The target is the receiver domain of a bacterial response regulator, and the binder is a 92-residue helical miniprotein.

Target sequence: MDRTPLILLAERDPYAADFTEHFLRTEGYEVNRVLSAEDALTSAAENPPDVVVVDLLISGANGQRLCSQLLERTRAAVIAISSLASAEAAYSVGAAAFLQKPIEPLELVTEVQKMLNPDAPYPEGKQP

Starting binder sequence: SEEEYIERYFDYIERELDNLKEIFKEEFGEEESEKFDRRVAEKKRKLRRLRRRFRSYPRGEQRSKVVKLAREEVQEIERERRRRRRRRRRRR

A model of the two together, with the target as the first chain:
Amino acid sequence: MDRTPLILLAERDPYAADFTEHFLRTEGYEVNRVLSAEDALTSAAENPPDVVVVDLLISGANGQRLCSQLLERTRAAVIAISSLASAEAAYSVGAAAFLQKPIEPLELVTEVQKMLNPDAPYPEGKQP
Amino acid sequence: SEEEYIERYFDYIERELDNLKEIFKEEFGEEESEKFDRRVAEKKRKLRRLRRRFRSYPRGEQRSKVVKLAREEVQEIERERRRRRRRRRRRR
């Protein structure tokens, strides 16, 4: 119930991954970090995440395909990120949000928080 | 510390310029990439100047504005890429 949320971060650039992981951990999340699509799928199976952050330019596969696979195989929402302005591509495969790099870190946390509240996509309070 | 964190953010931003440079080269080929390479080099110089400004400020809102400016410089490169893609397709 009150477990630390687990974020799977699939980011091909080790510097971007290191920066993003550090920021997410500072905000109180657990992070599994992978550099390739194959590792993302393996990690998700072994340690099911609560939210996935996927670089659409991930190594080893089409990033849109990875998003589709993660949505099929986990209960996690997917936040897509990219160096390119690729929001349409992200939403076409079911990503819940898209962020263009360079990521603004507080914007990323805001999107993660939205995903972790699946019954309240807006501030409506809890049901009685 | 916040300073160390933001220094890493500048490193990350500069690396994103290199990533965009590679993407542009793959999309348009080496012949068209030379002007884009000069634009990336110009942006790297701007980022280094912004980074020096960040280091000169004591703290707070001015530092946040410098970071925002640095991010915008990189996103402008992607907008330039998109404009070039549109112009090239209209000429076909």

The site on the target combines a helical face bearing Y15, F19, H22 and F23, the stretch from Q100 to E107, and loop residues D13, S83, L84 and A85. The binder meets it with its first helix, which includes positions 4 to 23, and its third, which includes positions 64 to 82. All structures and binding effects here are computed estimates, untested by experiment. Each mutant is built on and compared with the parent sequence, the best binder up to that point.

## Mutant 1

Changing R to K at position 71 and E to L at position 78 probably weakens binding, the prediction suggests. Lysine keeps the salt bridge to target E107 but loses the hydrogen bond to the target P102 backbone. Leucine cannot make glutamate's bond to the target A85 backbone. Either loss could matter.

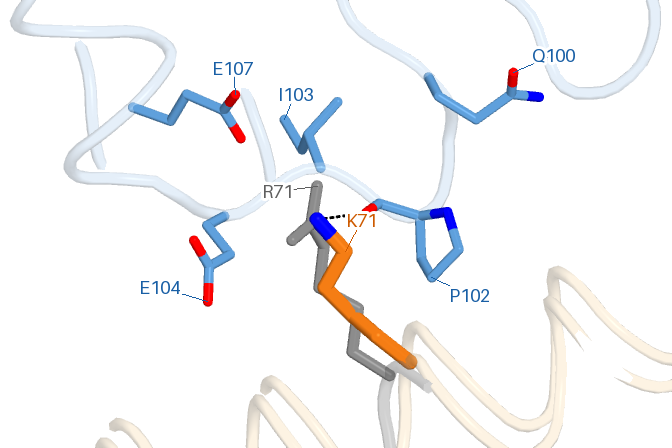
R to K at position 71 near target P102, E104 and E107, with the old side chain gray, the new one orange and target residues blue. Throughout, dashed lines are the polar contacts of just the one model drawn; some don't hold up in repeat predictions, and the text doesn't count them.

## Mutant 2

For R to H at position 8, E to D at 16 and V to W at 74, the predicted outcome is a large loss of affinity. No reliable binding arrangement emerges. Shorter aspartate might fall short of target S83 and K101, or tryptophan might crowd target P102.

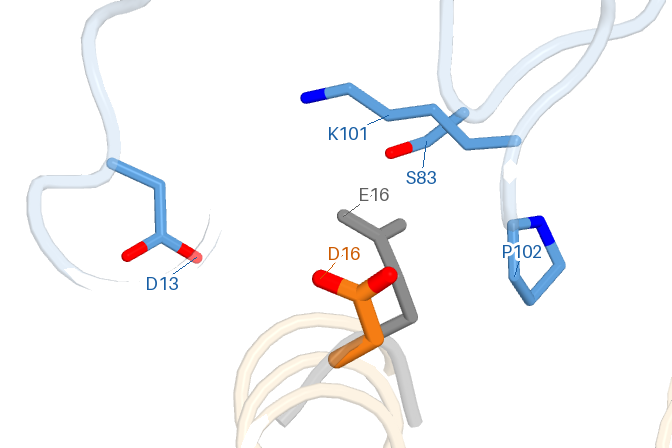
E to D at position 16, overlaid on the parent's pose near target D13, S83 and K101.

## Mutant 3

According to the prediction, R to Q at position 15 with E to D at 16 makes the binder much worse at holding the target. The binder sits differently. Position 15 loses its salt bridge to target D13, and position 16 pairs with target R12 instead of K101.

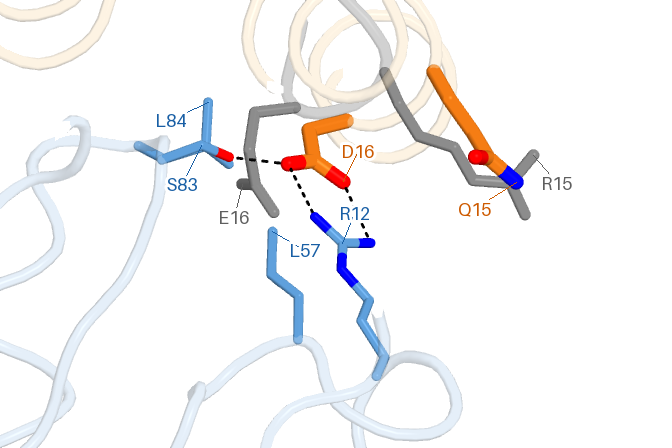
E to D at position 16 and R to Q at 15, with the parent overlaid on the new pose near target R12, L57, S83 and L84.

## Mutant 4

With Y to F at position 5 and S to M at 64, the modeled binder probably binds more tightly. Phenylalanine keeps target F19 and F23 and adds P105, a nonpolar patch that may suit a ring without a hydroxyl. Methionine makes no consistent contact, though an indirect contribution is possible. Both mutations enter the parent sequence.

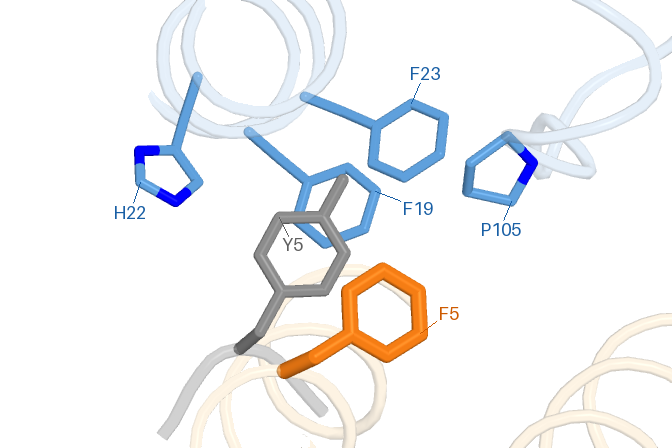
Y to F at position 5 among target F19, F23 and P105.

## Mutant 5

L to N at position 20 and R to F at 71 bring a large predicted loss of affinity. Position 20 leaves target S83. Phenylalanine still lies against target P102 and E104, but can supply neither arginine's backbone hydrogen bond nor its salt bridge.

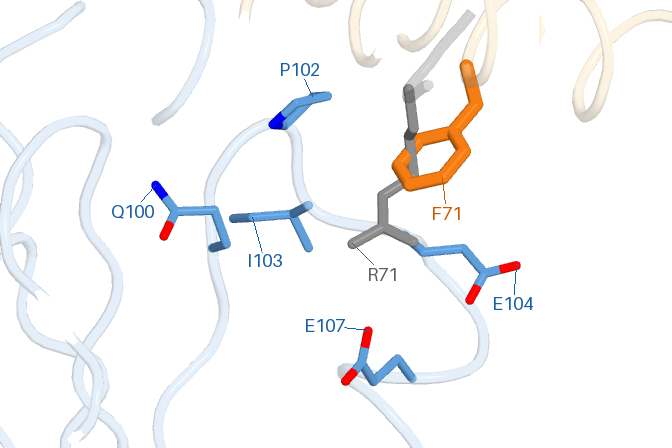
R to F at position 71 beside target P102, E104 and E107.

## Mutant 6

The prediction has R to I at position 8 with E to Y at 78 holding the target far less well. Isoleucine keeps target F19 and adds H22. Bulky tyrosine trades target L84 and the A85 backbone bond for S83 and K101, making it the likelier cause.

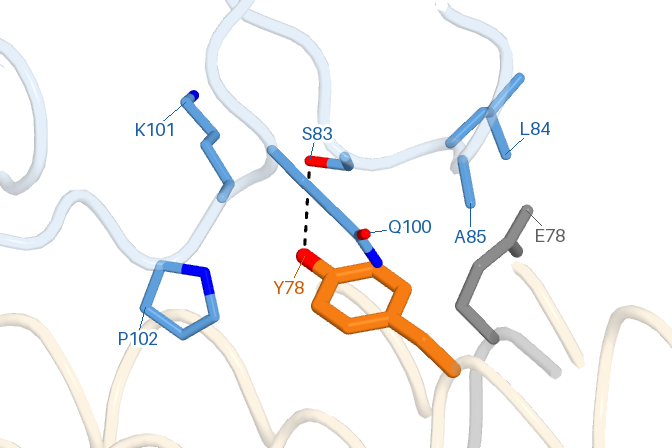
E to Y at position 78 near target S83, L84, A85 and K101.

## Mutant 7

Changing R to H at position 8, Y to E at 9 and Y to H at 12 is expected to leave binding much weaker. The complex cannot be modeled with confidence. Both tyrosines cover target F19 and hydrogen-bond to the target I103 backbone, so smaller, more polar replacements plausibly undo the interface's center.

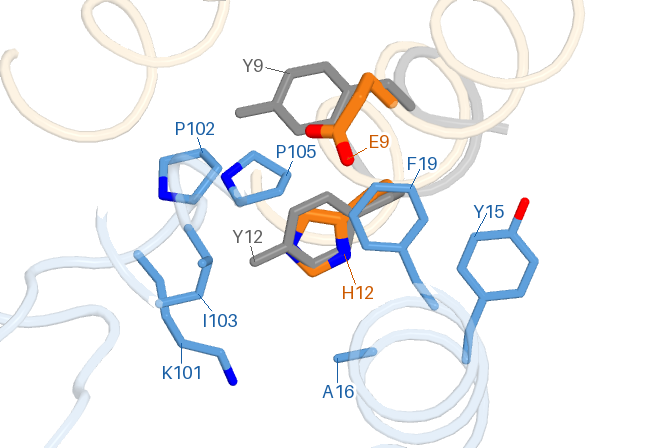
Y to H at position 12 and Y to E at 9, overlaid on the parent's pose near target F19, P102 and I103.

## Mutant 8

For R to S at position 15 and Q to L at 75, the predicted outcome is a gain of affinity. Serine replaces the salt bridge to target D13 with a hydrogen bond, and leucine keeps the contact with target Q100. Binder Y12 gains target K101 and binder M64 gains target L106, so closer packing may contribute. Binder R71 gives up its salt bridge to target E107. Both mutations carry forward.

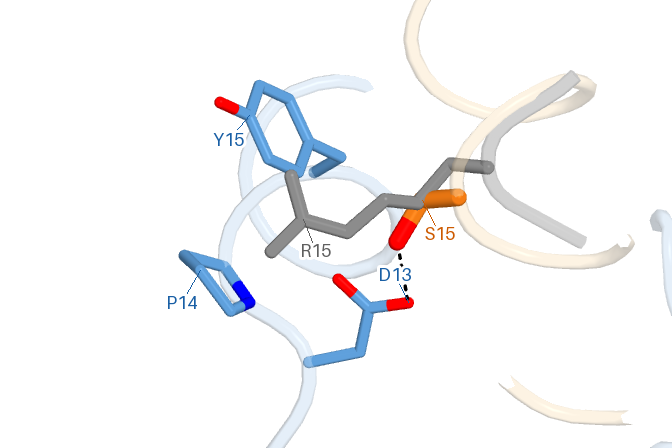
R to S at position 15 beside target D13 and Y15.

## Mutant 9

According to the prediction, E to M at position 4, R to Q at 8 and R to S at 71 make the binder worse at holding the target. Methionine only grazes target H22, and glutamine loses target F19. Serine seems too short for the hydrogen bonds that arginine now makes to the backbone of target Q100 and P102.

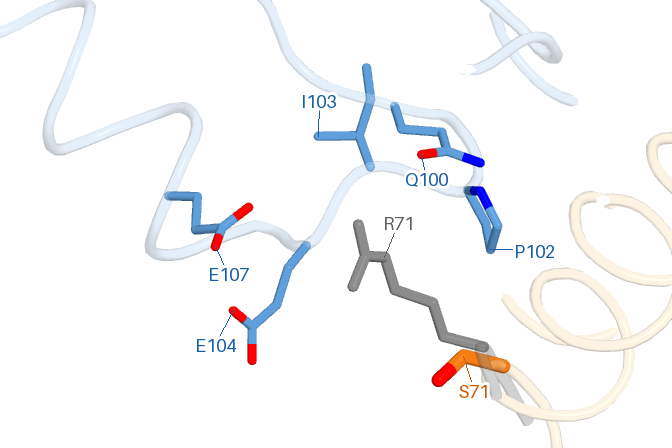
R to S at position 71 near target Q100, P102 and E104.

## Mutant 10

With R to Y at position 71 and E to R at 78, the modeled binder probably binds far less tightly. Tyrosine retains only a nonpolar contact with target P102. The new arginine leaves target L84 and A85 for Q100 and the K101 backbone, while binder R81 and R82 also lose the target's L84–A85 loop.

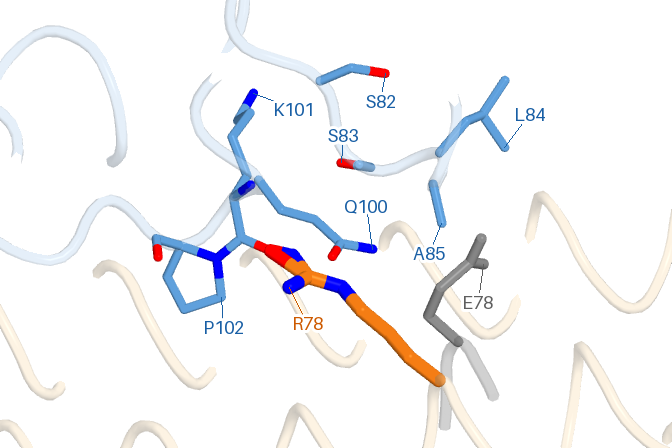
E to R at position 78 among target L84, A85, Q100 and K101.

## Mutant 11

Y to R at position 9 and R to H at 82 give a large predicted drop in affinity. No dependable pose is found. Putting a charge in place of the ring against target F19 and P105 looks costlier than altering the peripheral contact with target A85.

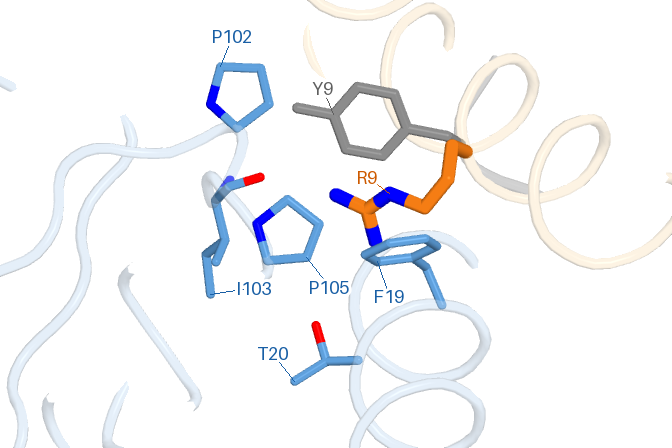
Y to R at position 9, overlaid on the parent's pose near target F19, I103 and P105.

## Mutant 12

In the prediction, E to Q at position 4 with M to N at 64 holds the target about as well as the parent sequence, which stays unchanged. Glutamine keeps target H22, while asparagine only brushes target L106. Neither the charge at position 4 nor the L106 contact appears essential.

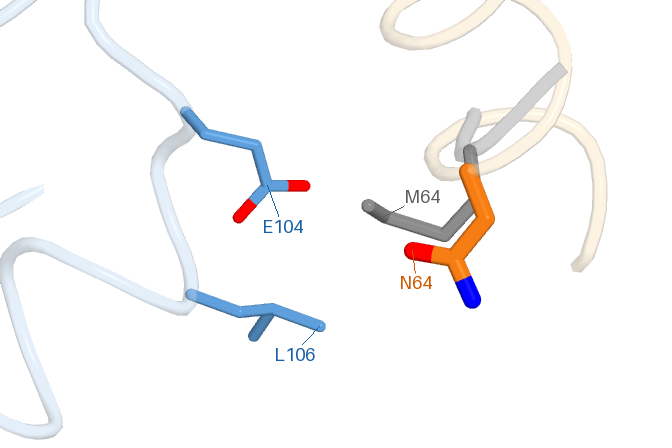
M to N at position 64 near target E104 and L106.

## Mutant 13

Changing M to A at position 64 and R to E at 71 is expected to weaken binding greatly. Alanine loses target L106. Glutamate, the likelier cause, cannot donate arginine's backbone hydrogen bonds and brings negative charge near target E104 and E107.

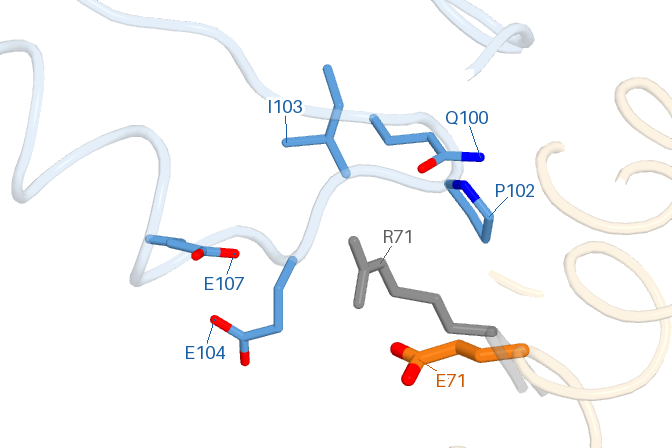
R to E at position 71 near target P102, E104 and E107.

## Mutant 14

For R to M at position 8, Y to R at 9 and E to R at 78, the predicted outcome is a large loss of affinity. Methionine keeps target F19 and H22 and adds D18. Position 9 gains a salt bridge to target E104 but loses its ring and its bond to the target I103 backbone. Position 78 again leaves target L84 and A85.

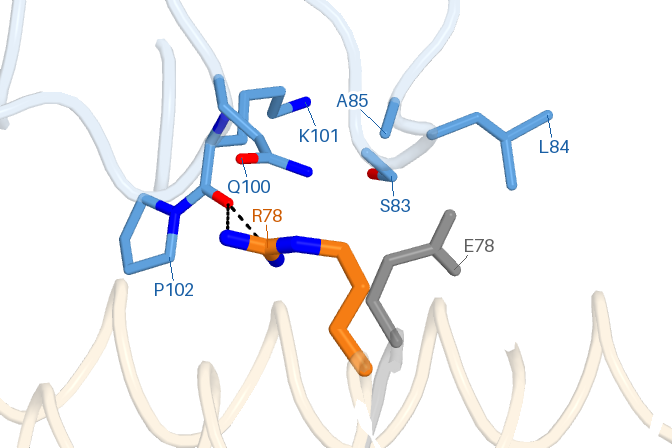
E to R at position 78 near target L84, A85, Q100 and K101.

## Mutant 15

According to the prediction, E to Q at position 4, E to Q at 78 and R to L at 82 make the binder about equally good at holding the target. Position 4 keeps target H22. Positions 78 and 82 lose target A85, but glutamine 78 hydrogen-bonds to target Q100 and the backbone of S83 and K101, which may compensate. The parent sequence stands.

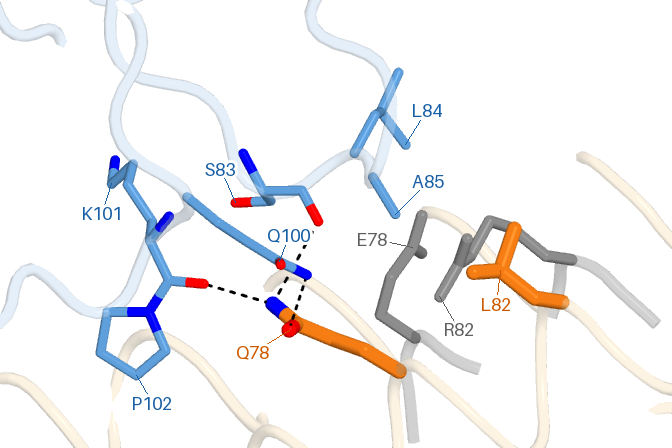
E to Q at position 78 and R to L at 82 near target S83, A85, Q100 and K101.

## Mutant 16

With E to K at position 4 and Y to W at 9, the modeled binder probably binds about as tightly. Lysine leaves target H22. Tryptophan lacks tyrosine's backbone hydrogen bond but covers target F19, P102 and I103, suggesting that a large ring can suffice here. Neither mutation is kept.

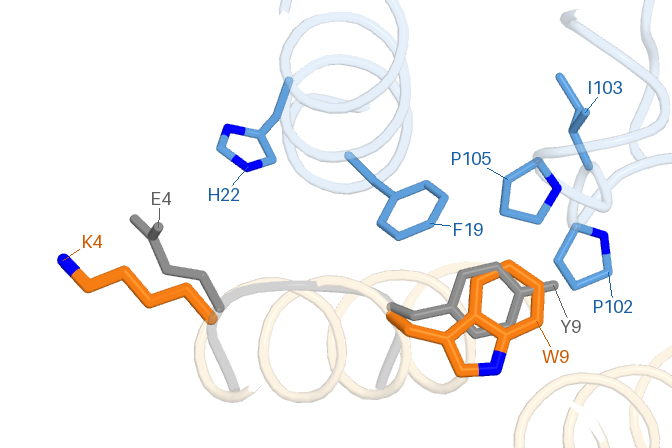
Y to W at position 9 and E to K at 4 near target F19, H22, P102 and I103.

## Mutant 17

S to R at position 15, M to S at 64 and R to Y at 71 bring a steep predicted fall in affinity. Position 15 regains its salt bridge to target D13, and position 64 loses target L106. Tyrosine again forfeits the bonds to the backbone of target Q100 and P102, a plausible main cost.

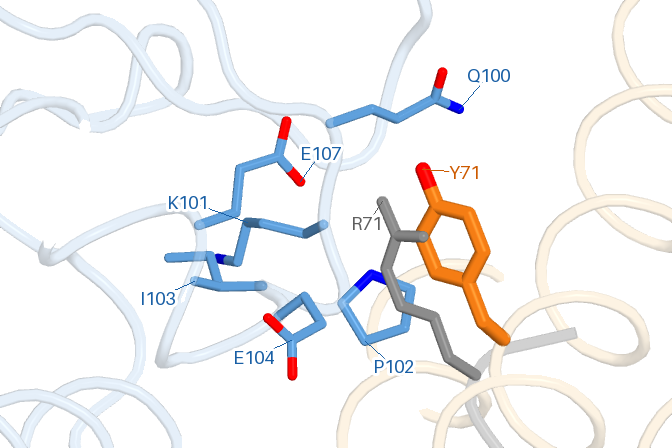
R to Y at position 71 near target Q100, P102 and E104.

## Mutant 18

The prediction has R to L at position 8, I to V at 13 and Y to F at 57 holding the target better. Leucine keeps target F19 and H22, valine keeps target P102, and position 57, in a binder loop, stays off the interface. Leucine may suit the aromatic patch, but the contacts do not explain the gain. All three mutations are kept.

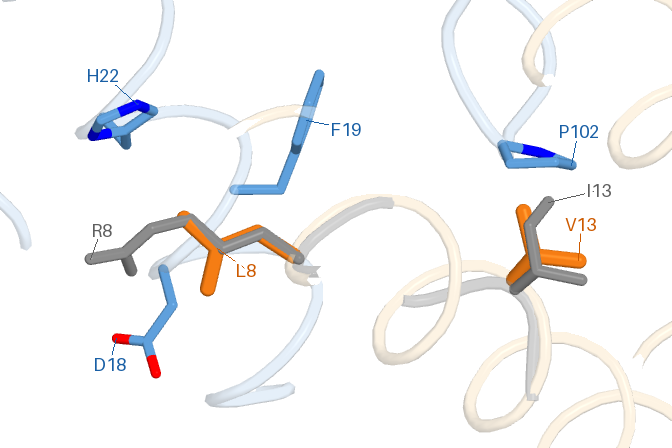
R to L at position 8 and I to V at 13 near target F19, H22 and P102.

## What the target favors

Mutant 18 is the best design, predicted to bind far better than the start. It combines the mutations of mutants 4, 8 and 18.

Final binder sequence: SEEEFIELYFDYVESELDNLKEIFKEEFGEEESEKFDRRVAEKKRKLRRLRRRFRSFPRGEQRMKVVKLAREEVLEIERERRRRRRRRRRRR

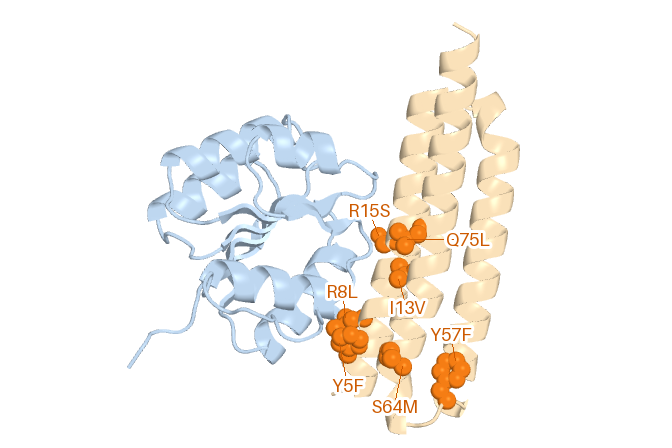
The final complex, with the target pale blue, the binder pale orange and side chains that differ from the start as orange spheres.

No mutation is tested alone, so individual roles remain inferences. The predictions favor a largely nonpolar first helix over target F19, F23, P102 and P105, with F at binder position 5, L at 8, Y or W at 9, Y at 12 and V or I at 13. Beside it, they favor binder S15 bonding to target D13 and binder E16 reaching target S83 and K101.

On the third helix, they favor R at position 71 to donate hydrogen bonds to the backbone of target Q100 and P102, since every mutant replacing it fares worse. Nonpolar V74 and L75 cover those same target residues, and position 78 suits E or Q, each able to bond to the target backbone. Binder positions 4, 64 and 82 appear more tolerant.

The predictions argue against charged residues at binder position 9, the shorter D at 16, and L, Y or R at 78, and against giving up a ring or a backbone hydrogen bond merely to gain a salt bridge.